The target is a DUF1659 domain-containing protein from Enterococcus, and the sequence used here may be just one domain of it.

Target sequence: MKTHSQTTLTVQFTKEGEDQAIKQHFANVVAEPTEAQILALGDVVASLAPETVTLDTVIETVAYEYNK

The site takes in a largely hydrophobic helical stretch from Q37 to L48, strand residues including L9, Q24, H25 and F26, and loop residues including A27 to V30. The binder is an antibody Fv.

Starting design: VH: QVQLVQSGAEVKKPGSSVKVSCKASGGTSSILIIGWVRQAPGQGLEWVGSVIPSVEIANYARKFQGRVTITADKSSNIAYMELTSLRFEDTAVYYCARGNHRSGEDNPGKRITDMDVWGQGTTVTVSS VL: QSALTQPPSASGSPGQSVTISCTGTYNDVGYLYSVSWYQQHAGKVPKLMIFEVSKRPSGVPDRFSGSKSGNTASLTVSGLQAEDEADYYCSSLDNNDNVWVFGGGTKLTVL

A model of the two together, with the target as the first chain:
């Protein structure tokens, strides 16, 4: 049986002069956020970023458990 | 200037559900996140979960995942916390609070670091 | 996600200083500057006293100060007054899950 376990949203930024991405995780998010909600989350989080930090992407990670 | 006003006290039986409201007024455009914190009698503060009203995305403490649903209606500036399958140990005062999102060199990225405006609390009593 | 560790009680005489500790991990207290402190008088709602480890909101007197070293944050209340008698809670963001954690609370008694 396939069951939803967890959804994590990761807002990823790049910083001037840095190779490593800056990440902000939102764990235990409600199941099945819409694409519009995810993109809007990116915009909200980006609106408060320091000028040296630029929104790169928002990553949705979904985990399912498969049990017999 | 921001104020959070919560719905009134509730008395519930074990196994039932409760839905607490939190209405924001006064400069509501400054509210990025609404957090929910509970306090059982004689106990400390415990985070339940939060919602970002503008995008209606919520996240929860692991302890409450599966029993709690936190939502927001941004057209009315009301956030809700619903807790299901109530137990005696869910007896507590439930607070909503504005979560601040602070960013800068000390906290790069979008960090929620504190809650500066609190609702008056809603007492939920679970008894048979 | 474990609660942050605070002493259950602390005490001091009027005019003295008291320090309350808050111990977490590298991923919360030790990570960036997300520690905040709340004062709660009996029967009242919590009040933010310190944010970002050491910053005071407007209206909080400068005799309340905060700091951290490694994974331990500290609230220092100097020049103790009777009105400082309250419960004090620390909190921090857990950076892995973007969840808040609170300490167990410290009852401060002014002798």
């Amino acid at each position: 049986m396939k069951t939803h376990s967890q959804t994590t949203l990761t807002v990823q930024f790049t910083k001037e002069g840095e190779d490593q991405a800056i990440k902000q995780h939102f764990a235990n998010v409600v199941a099945e956020p819409t694409e519009a909600q995810i993109l809007a989350l990116g915009d909200v989080v980006a609106s408060l970023a320091p000028e040296t930090v630029t929104l790169d992407t928002v990553i949705e990670t979904v985990a399912y458990e498969y049990n017999k | 200037q921001v104020q959070l006003v919560q719905s009134g006290a509730e008395v519930k039986k074990p196994g039932s559900s409760v839905k607490v409201s939190c209405k924001a007024s006064g400069g509501t455009s400054s509210i990025l996140i609404i957090g929910w914190v509970r306090q059982a009698p004689g106990q400390g503060l415990e985070w339940v979960g939060s919602v970002i009203p503008s995008v209606e995305i919520a996240n929860y403490a692991r302890k409450f995942q599966g029993r709690v649903t936190i939502t927001a209606d941004k057209s009315s500036n009301i956030a809700y916390m619903e807790l299901t399958s109530l137990r005696f140990e869910d007896t507590a005062v439930y607070y909503c609070a504005r979560g601040n999102h602070r960013s800068g060199e000390d906290n790069p990225g979008k960090r929620i670091t504190d809650m500066d405006v609190w609702g008056q609390g809603t007492t939920v009593t679970v008894s048979s | 996600q474990s609660a942050l560790t605070q002493p259950p009680s602390a005490s001091g005489s009027p005019g003295q200083s008291v320090t309350i500790s808050c111990t977490g991990t590298y991923n919360d207290v030790g990570y960036l500057y997300s520690v905040s402190w709340y004062q709660q008088h009996a029967g009242k709602v919590p009040k933010l006293m310190i944010f970002e480890v050491s910053k005071r909101p407007s209206g909080v007197p400068d005799r309340f100060s905060g700091s951290k070293s490694g994974n331990t944050a500290s609230l220092t209340v100097s020049g103790l007054q009777a009105e400082d008698e309250a419960d004090y809670y620390c909190s921090s963001l857990d950076n892995n899950d973007n969840v808040w954690v609170f300490g167990g609370g410290t009852k401060l008694t002014v002798l």

Binder residues carry the prefix VH or VL, while unprefixed residues belong to the target, and numbering runs sequentially along each chain. Each mutant is compared with the parent sequence, meaning the best design so far. All structures and binding outcomes here come from computation, not measurement.

Problem: The starting design cannot be placed reliably on the target, so VL N96, in CDR-L3, has no known partners. Would VL N96Q be expected to disrupt binding?

Solution: No, predicted binding looks undisturbed. Glutamine keeps the amide and extends it by one carbon, but the placement remains uncertain. The parent sequence stays as it is.

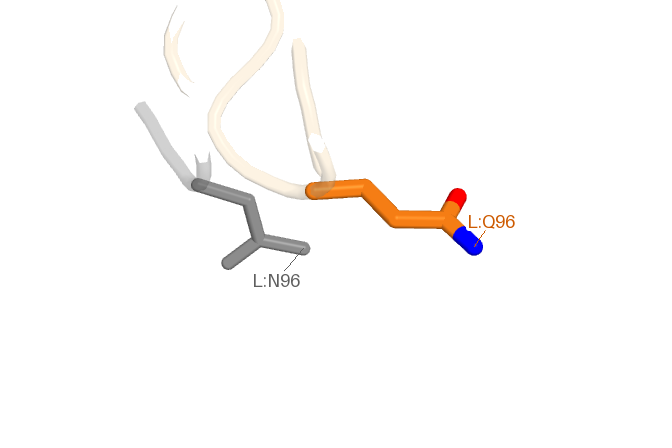
VL N96Q, with the old binder laid onto the new pose, the old side chain in gray and the new in orange; target residues are blue in close-ups, though none is near enough to draw here. In every panel, a dashed line is a polar contact in that particular model; only those that persist from model to model count as bonds in the text.

Problem: Its neighbor VL D97 also has no contacts that can be assigned. How is predicted binding affected by VL D97L?

Solution: It isn't, really. Exchanging a negative charge for a hydrophobic side chain leaves the docking unresolved, and the substitution is not kept.

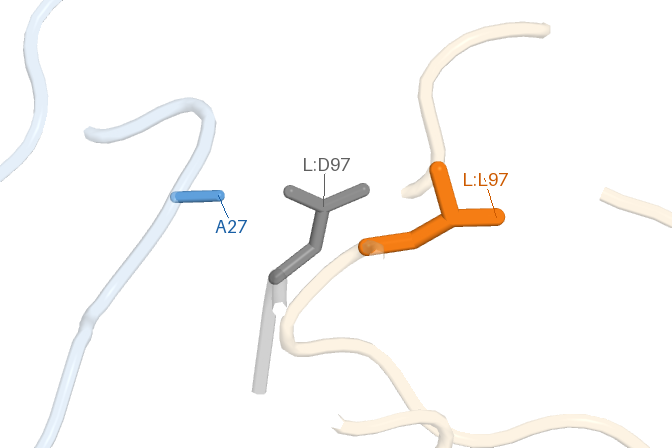
VL D97L, shown with target A27.

Problem: VH A58 sits in CDR-H2, its partners unknown. Is the VH A58F mutant predicted to be a better binder than the parent sequence?

Solution: No, it is predicted to be a poorer one. An aromatic ring may be hard to fit where there was only a methyl group, though there is no dependable model of the complex to confirm this. Alanine stays.

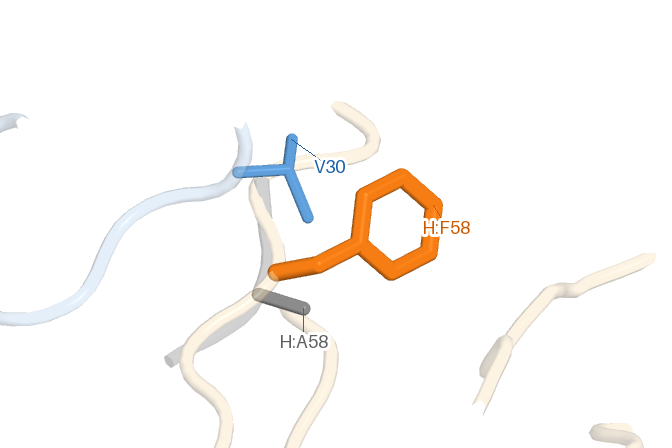
VH A58F, shown with target V30.

Problem: VH S103, in CDR-H3, has no settled position against the target. Suppose VH S103T were present. Would the modelled antibody become a poorer binder?

Solution: No, it is predicted to be about as good as before. Threonine retains the hydroxyl and adds a methyl group, without settling how the two proteins meet. Serine is retained.

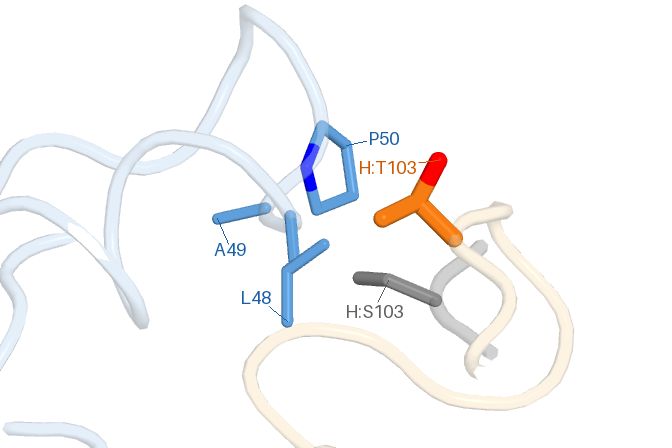
VH S103T, with target L48, A49 and P50.

Problem: What VH I57 of CDR-H2 touches is also unclear at this stage. Could VH I57L cost the binder some of its predicted grip?

Solution: No, the computed grip stays about as before. The leucine can be placed against target V29 and L41, which suggests that an aliphatic side chain suits this spot. That brings no overall advantage, so isoleucine remains.

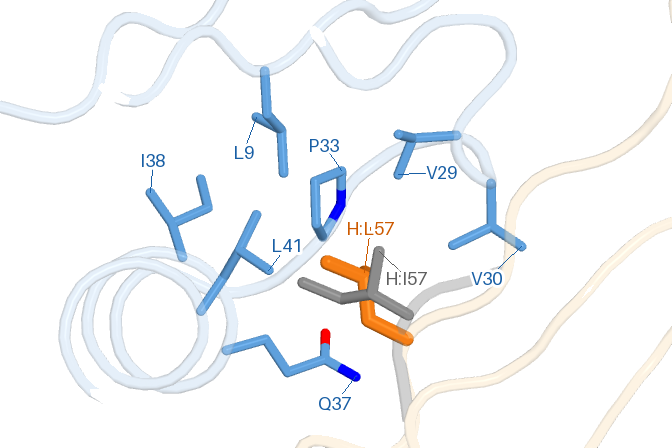
VH I57L among target residues including V29, Q37 and L41.

Problem: Back in CDR-L3, VL N95 has no established contacts. Would VL N95S be expected to disrupt binding?

Solution: No, binding looks much the same in the prediction. The smaller polar side chain leaves the arrangement of the complex in doubt, and the parent sequence is unchanged.

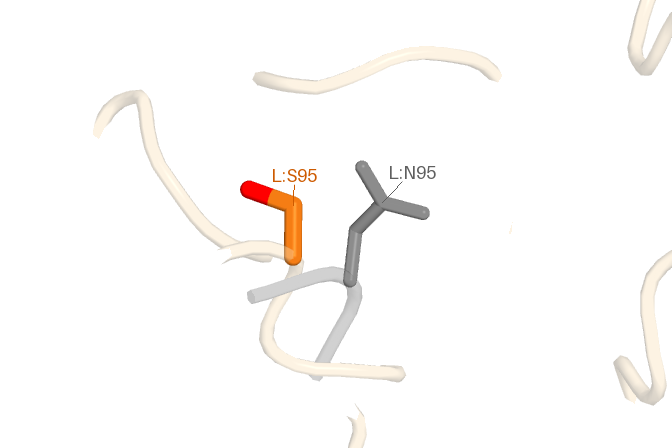
VL N95S, with no target residue near enough to draw.

Problem: VH S54, in CDR-H2, cannot be located reliably against the target. How is modelled binding affected by VH S54V?

Solution: Negatively. Valine removes a hydroxyl and adds branching close to the backbone, either of which might disturb the loop. With the docking still uncertain, no contact explains the decline. The mutant is dropped.

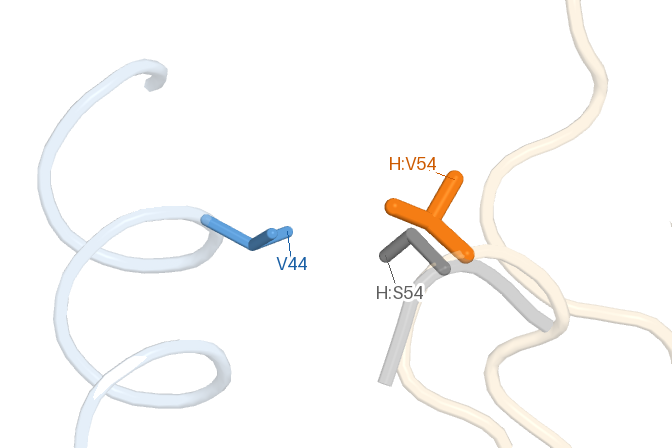
VH S54V, shown with target V44.

Problem: VH S103 still has no identifiable partner. Is the VH S103D version predicted to bind better than the parent sequence?

Solution: No, the two are predicted to be on par. The negative charge yields no trustworthy placement and is not carried forward. Neither substitution at this position matters much in the starting background.

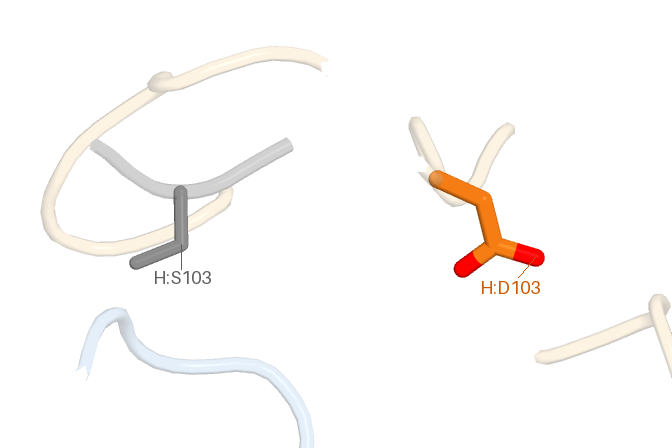
VH S103D, with the old binder laid onto the new pose and no target residue within drawing range.

Problem: VH R111 is a long, positively charged residue in CDR-H3, with no defined contacts. Suppose VH R111L were present. Would the modelled antibody become a poorer binder?

Solution: No, it is predicted to be a better one, and the complex now has a credible arrangement. VH L111 rests against target F26, and its backbone forms a hydrogen bond with Q24. Leucine probably suits this aromatic surface better than arginine, whose charge is costly to bury. This mutant becomes the parent sequence.

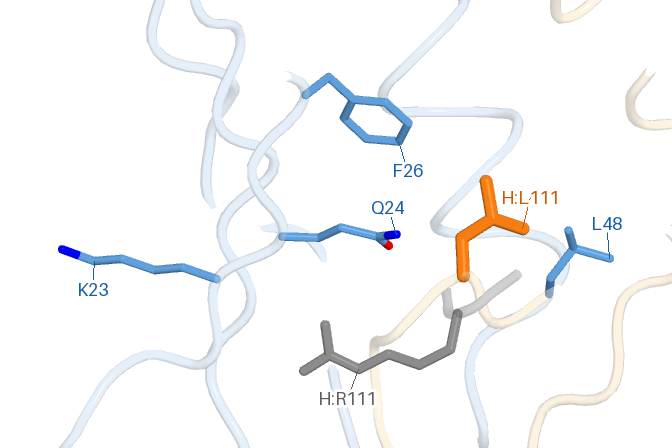
VH R111L, with target K23, Q24, F26 and L48.

Problem: In the new parent sequence, VH N59 of CDR-H2 hydrogen-bonds to the backbone of target A27 and lies against V29. Could VH N59D cost the binder some of its predicted grip?

Solution: Yes, the computed grip loosens. Aspartate loses both contacts and touches F26 instead. Elsewhere, VH V55 meets L41, and VH E105 gains a salt bridge with K15 and a hydrogen bond to T52, but these do not compensate. Asparagine's amide can donate a hydrogen bond and a charged aspartate cannot, so a donor may be what the target backbone needs here. Asparagine stays.

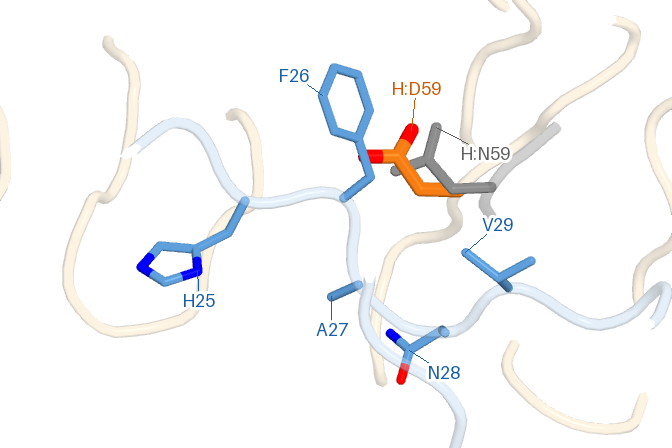
VH N59D beside the target stretch from H25 to V29.

Problem: VH E56, also in CDR-H2, uses its backbone to hydrogen-bond with target Q37. Would VH E56D be expected to disrupt binding?

Solution: Yes, predicted binding is weakened. The shorter acid keeps the backbone bond to Q37, while VH Q65 loses a hydrogen bond to the backbone of target S5. The local contacts do not explain the result, and that distant loss may not either. Glutamate is retained.

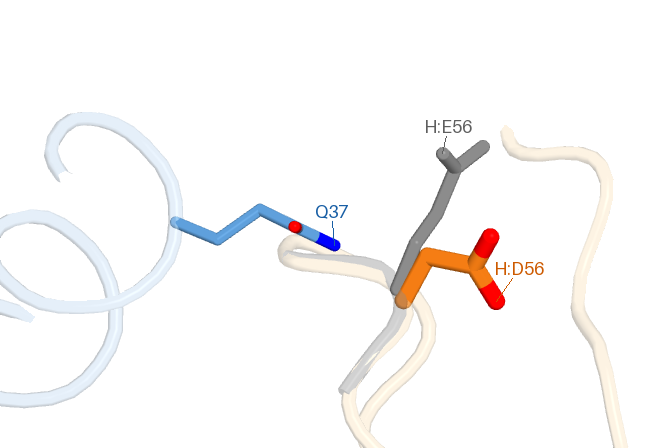
VH E56D, shown with target Q37.

Problem: Next door, VH V55 leans on target A40 and makes its own backbone hydrogen bond to Q37. How is predicted binding affected by VH V55S?

Solution: Positively. Serine gives up that backbone bond but nestles against both A40 and L41. The side chain of VH E56 now lies along Q37 and hydrogen-bonds to it, and VH I52 reaches V44, although the bond from VH Q65 to S5 is lost here too. A smaller residue plausibly lets CDR-H2 settle better on the helix, so that its neighbors supply much of the benefit. VH V55S joins VH R111L in the parent sequence.

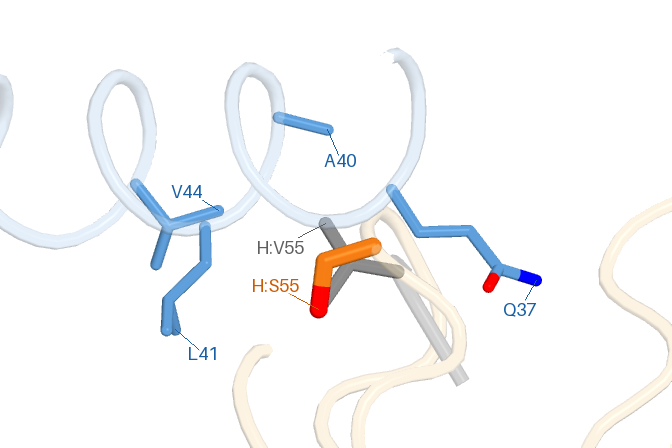
VH V55S, with target Q37, A40, L41 and V44.

Problem: VH I57 now sits among target L9, P33, Q37 and L41. Is the VH I57N mutant predicted to be a better binder than the parent sequence?

Solution: No, it is predicted to be far poorer, and the antibody can no longer be docked with confidence. Asparagine is not very different in size, but it puts a polar amide into a mostly hydrophobic pocket. The scale of the loss suggests that this pocket anchors the interface. The mutant is discarded.

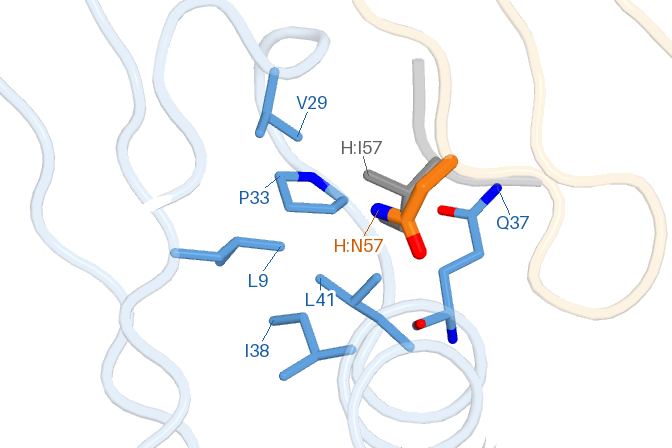
VH I57N among target residues including L9, P33, Q37 and L41.

Problem: VH S55 is in contact with target A40 and L41. Suppose VH S55I were present. Would the modelled antibody become a poorer binder?

Solution: Yes, the prediction is for a poorer one. Isoleucine still touches A40 and L41 and restores the backbone bond to Q37, while VH L32 picks up V44 and VH K110 picks up Q24. However, VH I52 leaves V44, and the side chain of VH E56 loses its hold on Q37. Valine and isoleucine both trail serine, which suggests that a branched hydrophobic residue here keeps its neighbors from their preferred contacts. Serine stays.

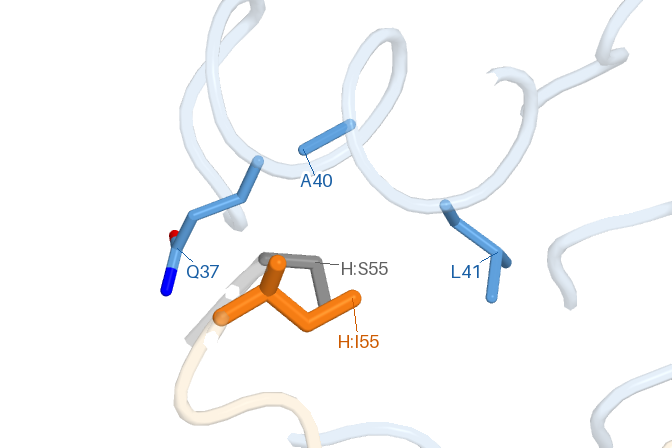
VH S55I, with target Q37, A40 and L41.

Problem: VH I57 still occupies the pocket formed by target L9, P33, Q37 and L41. Could VH I57F cost the binder some of its predicted grip?

Solution: Yes, the modelled grip loosens. The ring keeps L9 and L41 but trades P33 and Q37 for F26 and V29. VH S55 comes away from L41, and VH E56 loses its side-chain contacts with Q37. Gains elsewhere, by VH P108 on I22 and A49 and by VL N98 on the backbone of H25, are not enough. Since leucine is tolerated in the starting background and asparagine fares very badly in this one, the pocket seems to prefer a medium-sized aliphatic group. Isoleucine is kept.

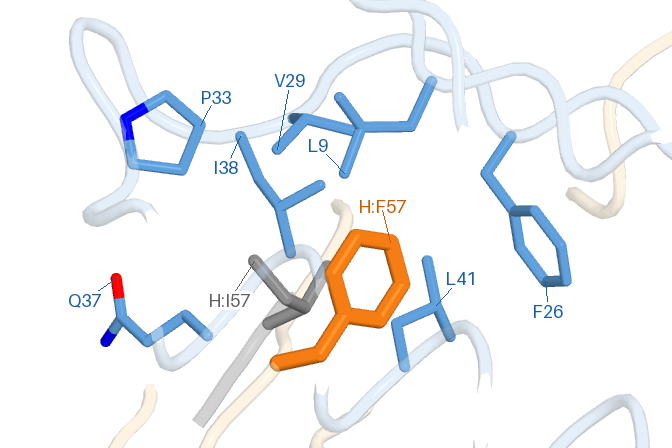
VH I57F among target residues including L9, F26, V29 and L41.

Problem: In the current complex, VH S54 only grazes target A40 and V44. Would VH S54G be expected to disrupt binding?

Solution: Yes, predicted binding suffers. Glycine keeps just a faint contact with A40, while VH S103 meets L48, VH K110 meets Q24 and VL N98 meets H25. These contacts do not account for the decline. As valine also does worse at this position, serine may help to maintain the shape of the loop, and it remains in the parent sequence.

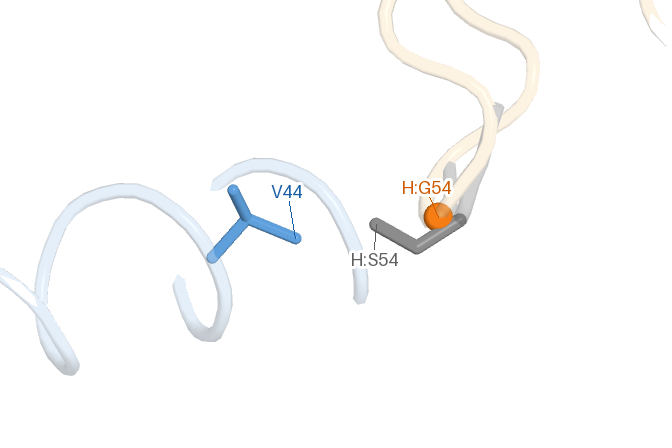
VH S54G, shown with target V44.

Problem: VL D97, in CDR-L3, now lies against target A27, and their backbones share a hydrogen bond. How is computed binding affected by VL D97N?

Solution: Positively. Asparagine keeps both interactions with A27, and the adjacent VL N98 gains contact with H25 and a hydrogen bond to its backbone. Removing the charge while keeping a similar polar shape may help the loop lie along the target strand. Leucine also removes the charge and brings no gain, but it is tested before the antibody has a settled placement, so the comparison is limited. VL D97N is carried forward.

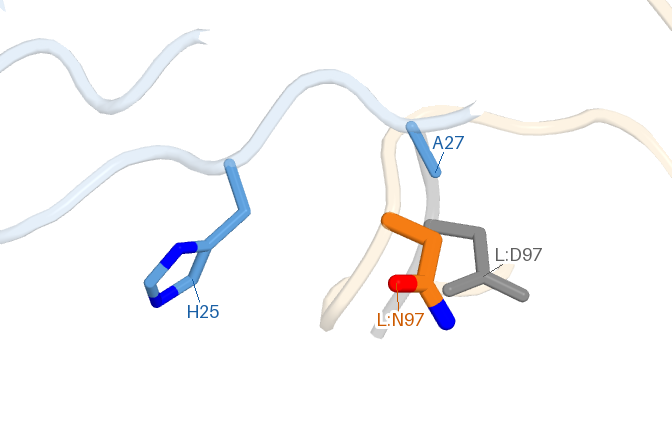
VL D97N, with target H25 and A27.

The best design overall combines VH R111L, VH V55S and VL D97N. It is predicted to bind far better than the starting design, although confidence in its modelled interface is only moderate.

Final design: VH: QVQLVQSGAEVKKPGSSVKVSCKASGGTSSILIIGWVRQAPGQGLEWVGSVIPSSEIANYARKFQGRVTITADKSSNIAYMELTSLRFEDTAVYYCARGNHRSGEDNPGKLITDMDVWGQGTTVTVSS VL: QSALTQPPSASGSPGQSVTISCTGTYNDVGYLYSVSWYQQHAGKVPKLMIFEVSKRPSGVPDRFSGSKSGNTASLTVSGLQAEDEADYYCSSLDNNNNVWVFGGGTKLTVL

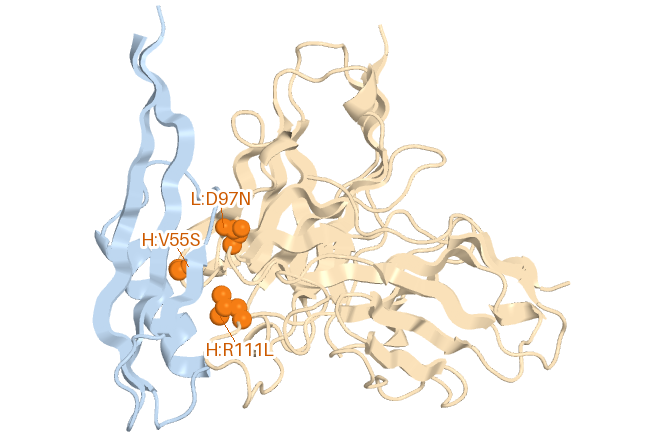
The whole final complex, with the target in pale blue, the binder in pale orange and the side chains that differ from the start as orange spheres.

For this target, the predictions favor aliphatic anchors in the heavy-chain loops. VH I57 fills the pocket of L9, P33, Q37 and L41, and VH L111 lies against F26, V45 and L48 in the final model. Around them, VH I52 covers V44, VH L32 and VH H101 meet L48, and VH P108 touches V53, though no mutant tests these supporting positions.

They also favor neutral polar partners for the target's backbone from H25 to V30. Asparagine is preferred to aspartate at both VH 59 and VL 97, each beside A27. Backbone-to-backbone hydrogen bonds extend this seam, joining VL N98 to H25, VH Y60 to N28 and VH A58 to V30. Against the helix, the preferred residues are small serines at VH 54 and VH 55, followed by a glutamate at VH 56 that reaches Q37.

The choices to avoid, on these predictions, are a polar amide or an aromatic ring at VH 57, arginine at VH 111, and negative charge beside target A27. Branched hydrophobic residues at VH 54 or VH 55, glycine at VH 54, the shorter acid at VH 56 and phenylalanine at VH 58 are also disfavored. In these models, the target wants hydrophobic side chains sized to its pockets, small residues where CDR-H2 meets its helix, and uncharged hydrogen-bonding groups along its exposed backbone.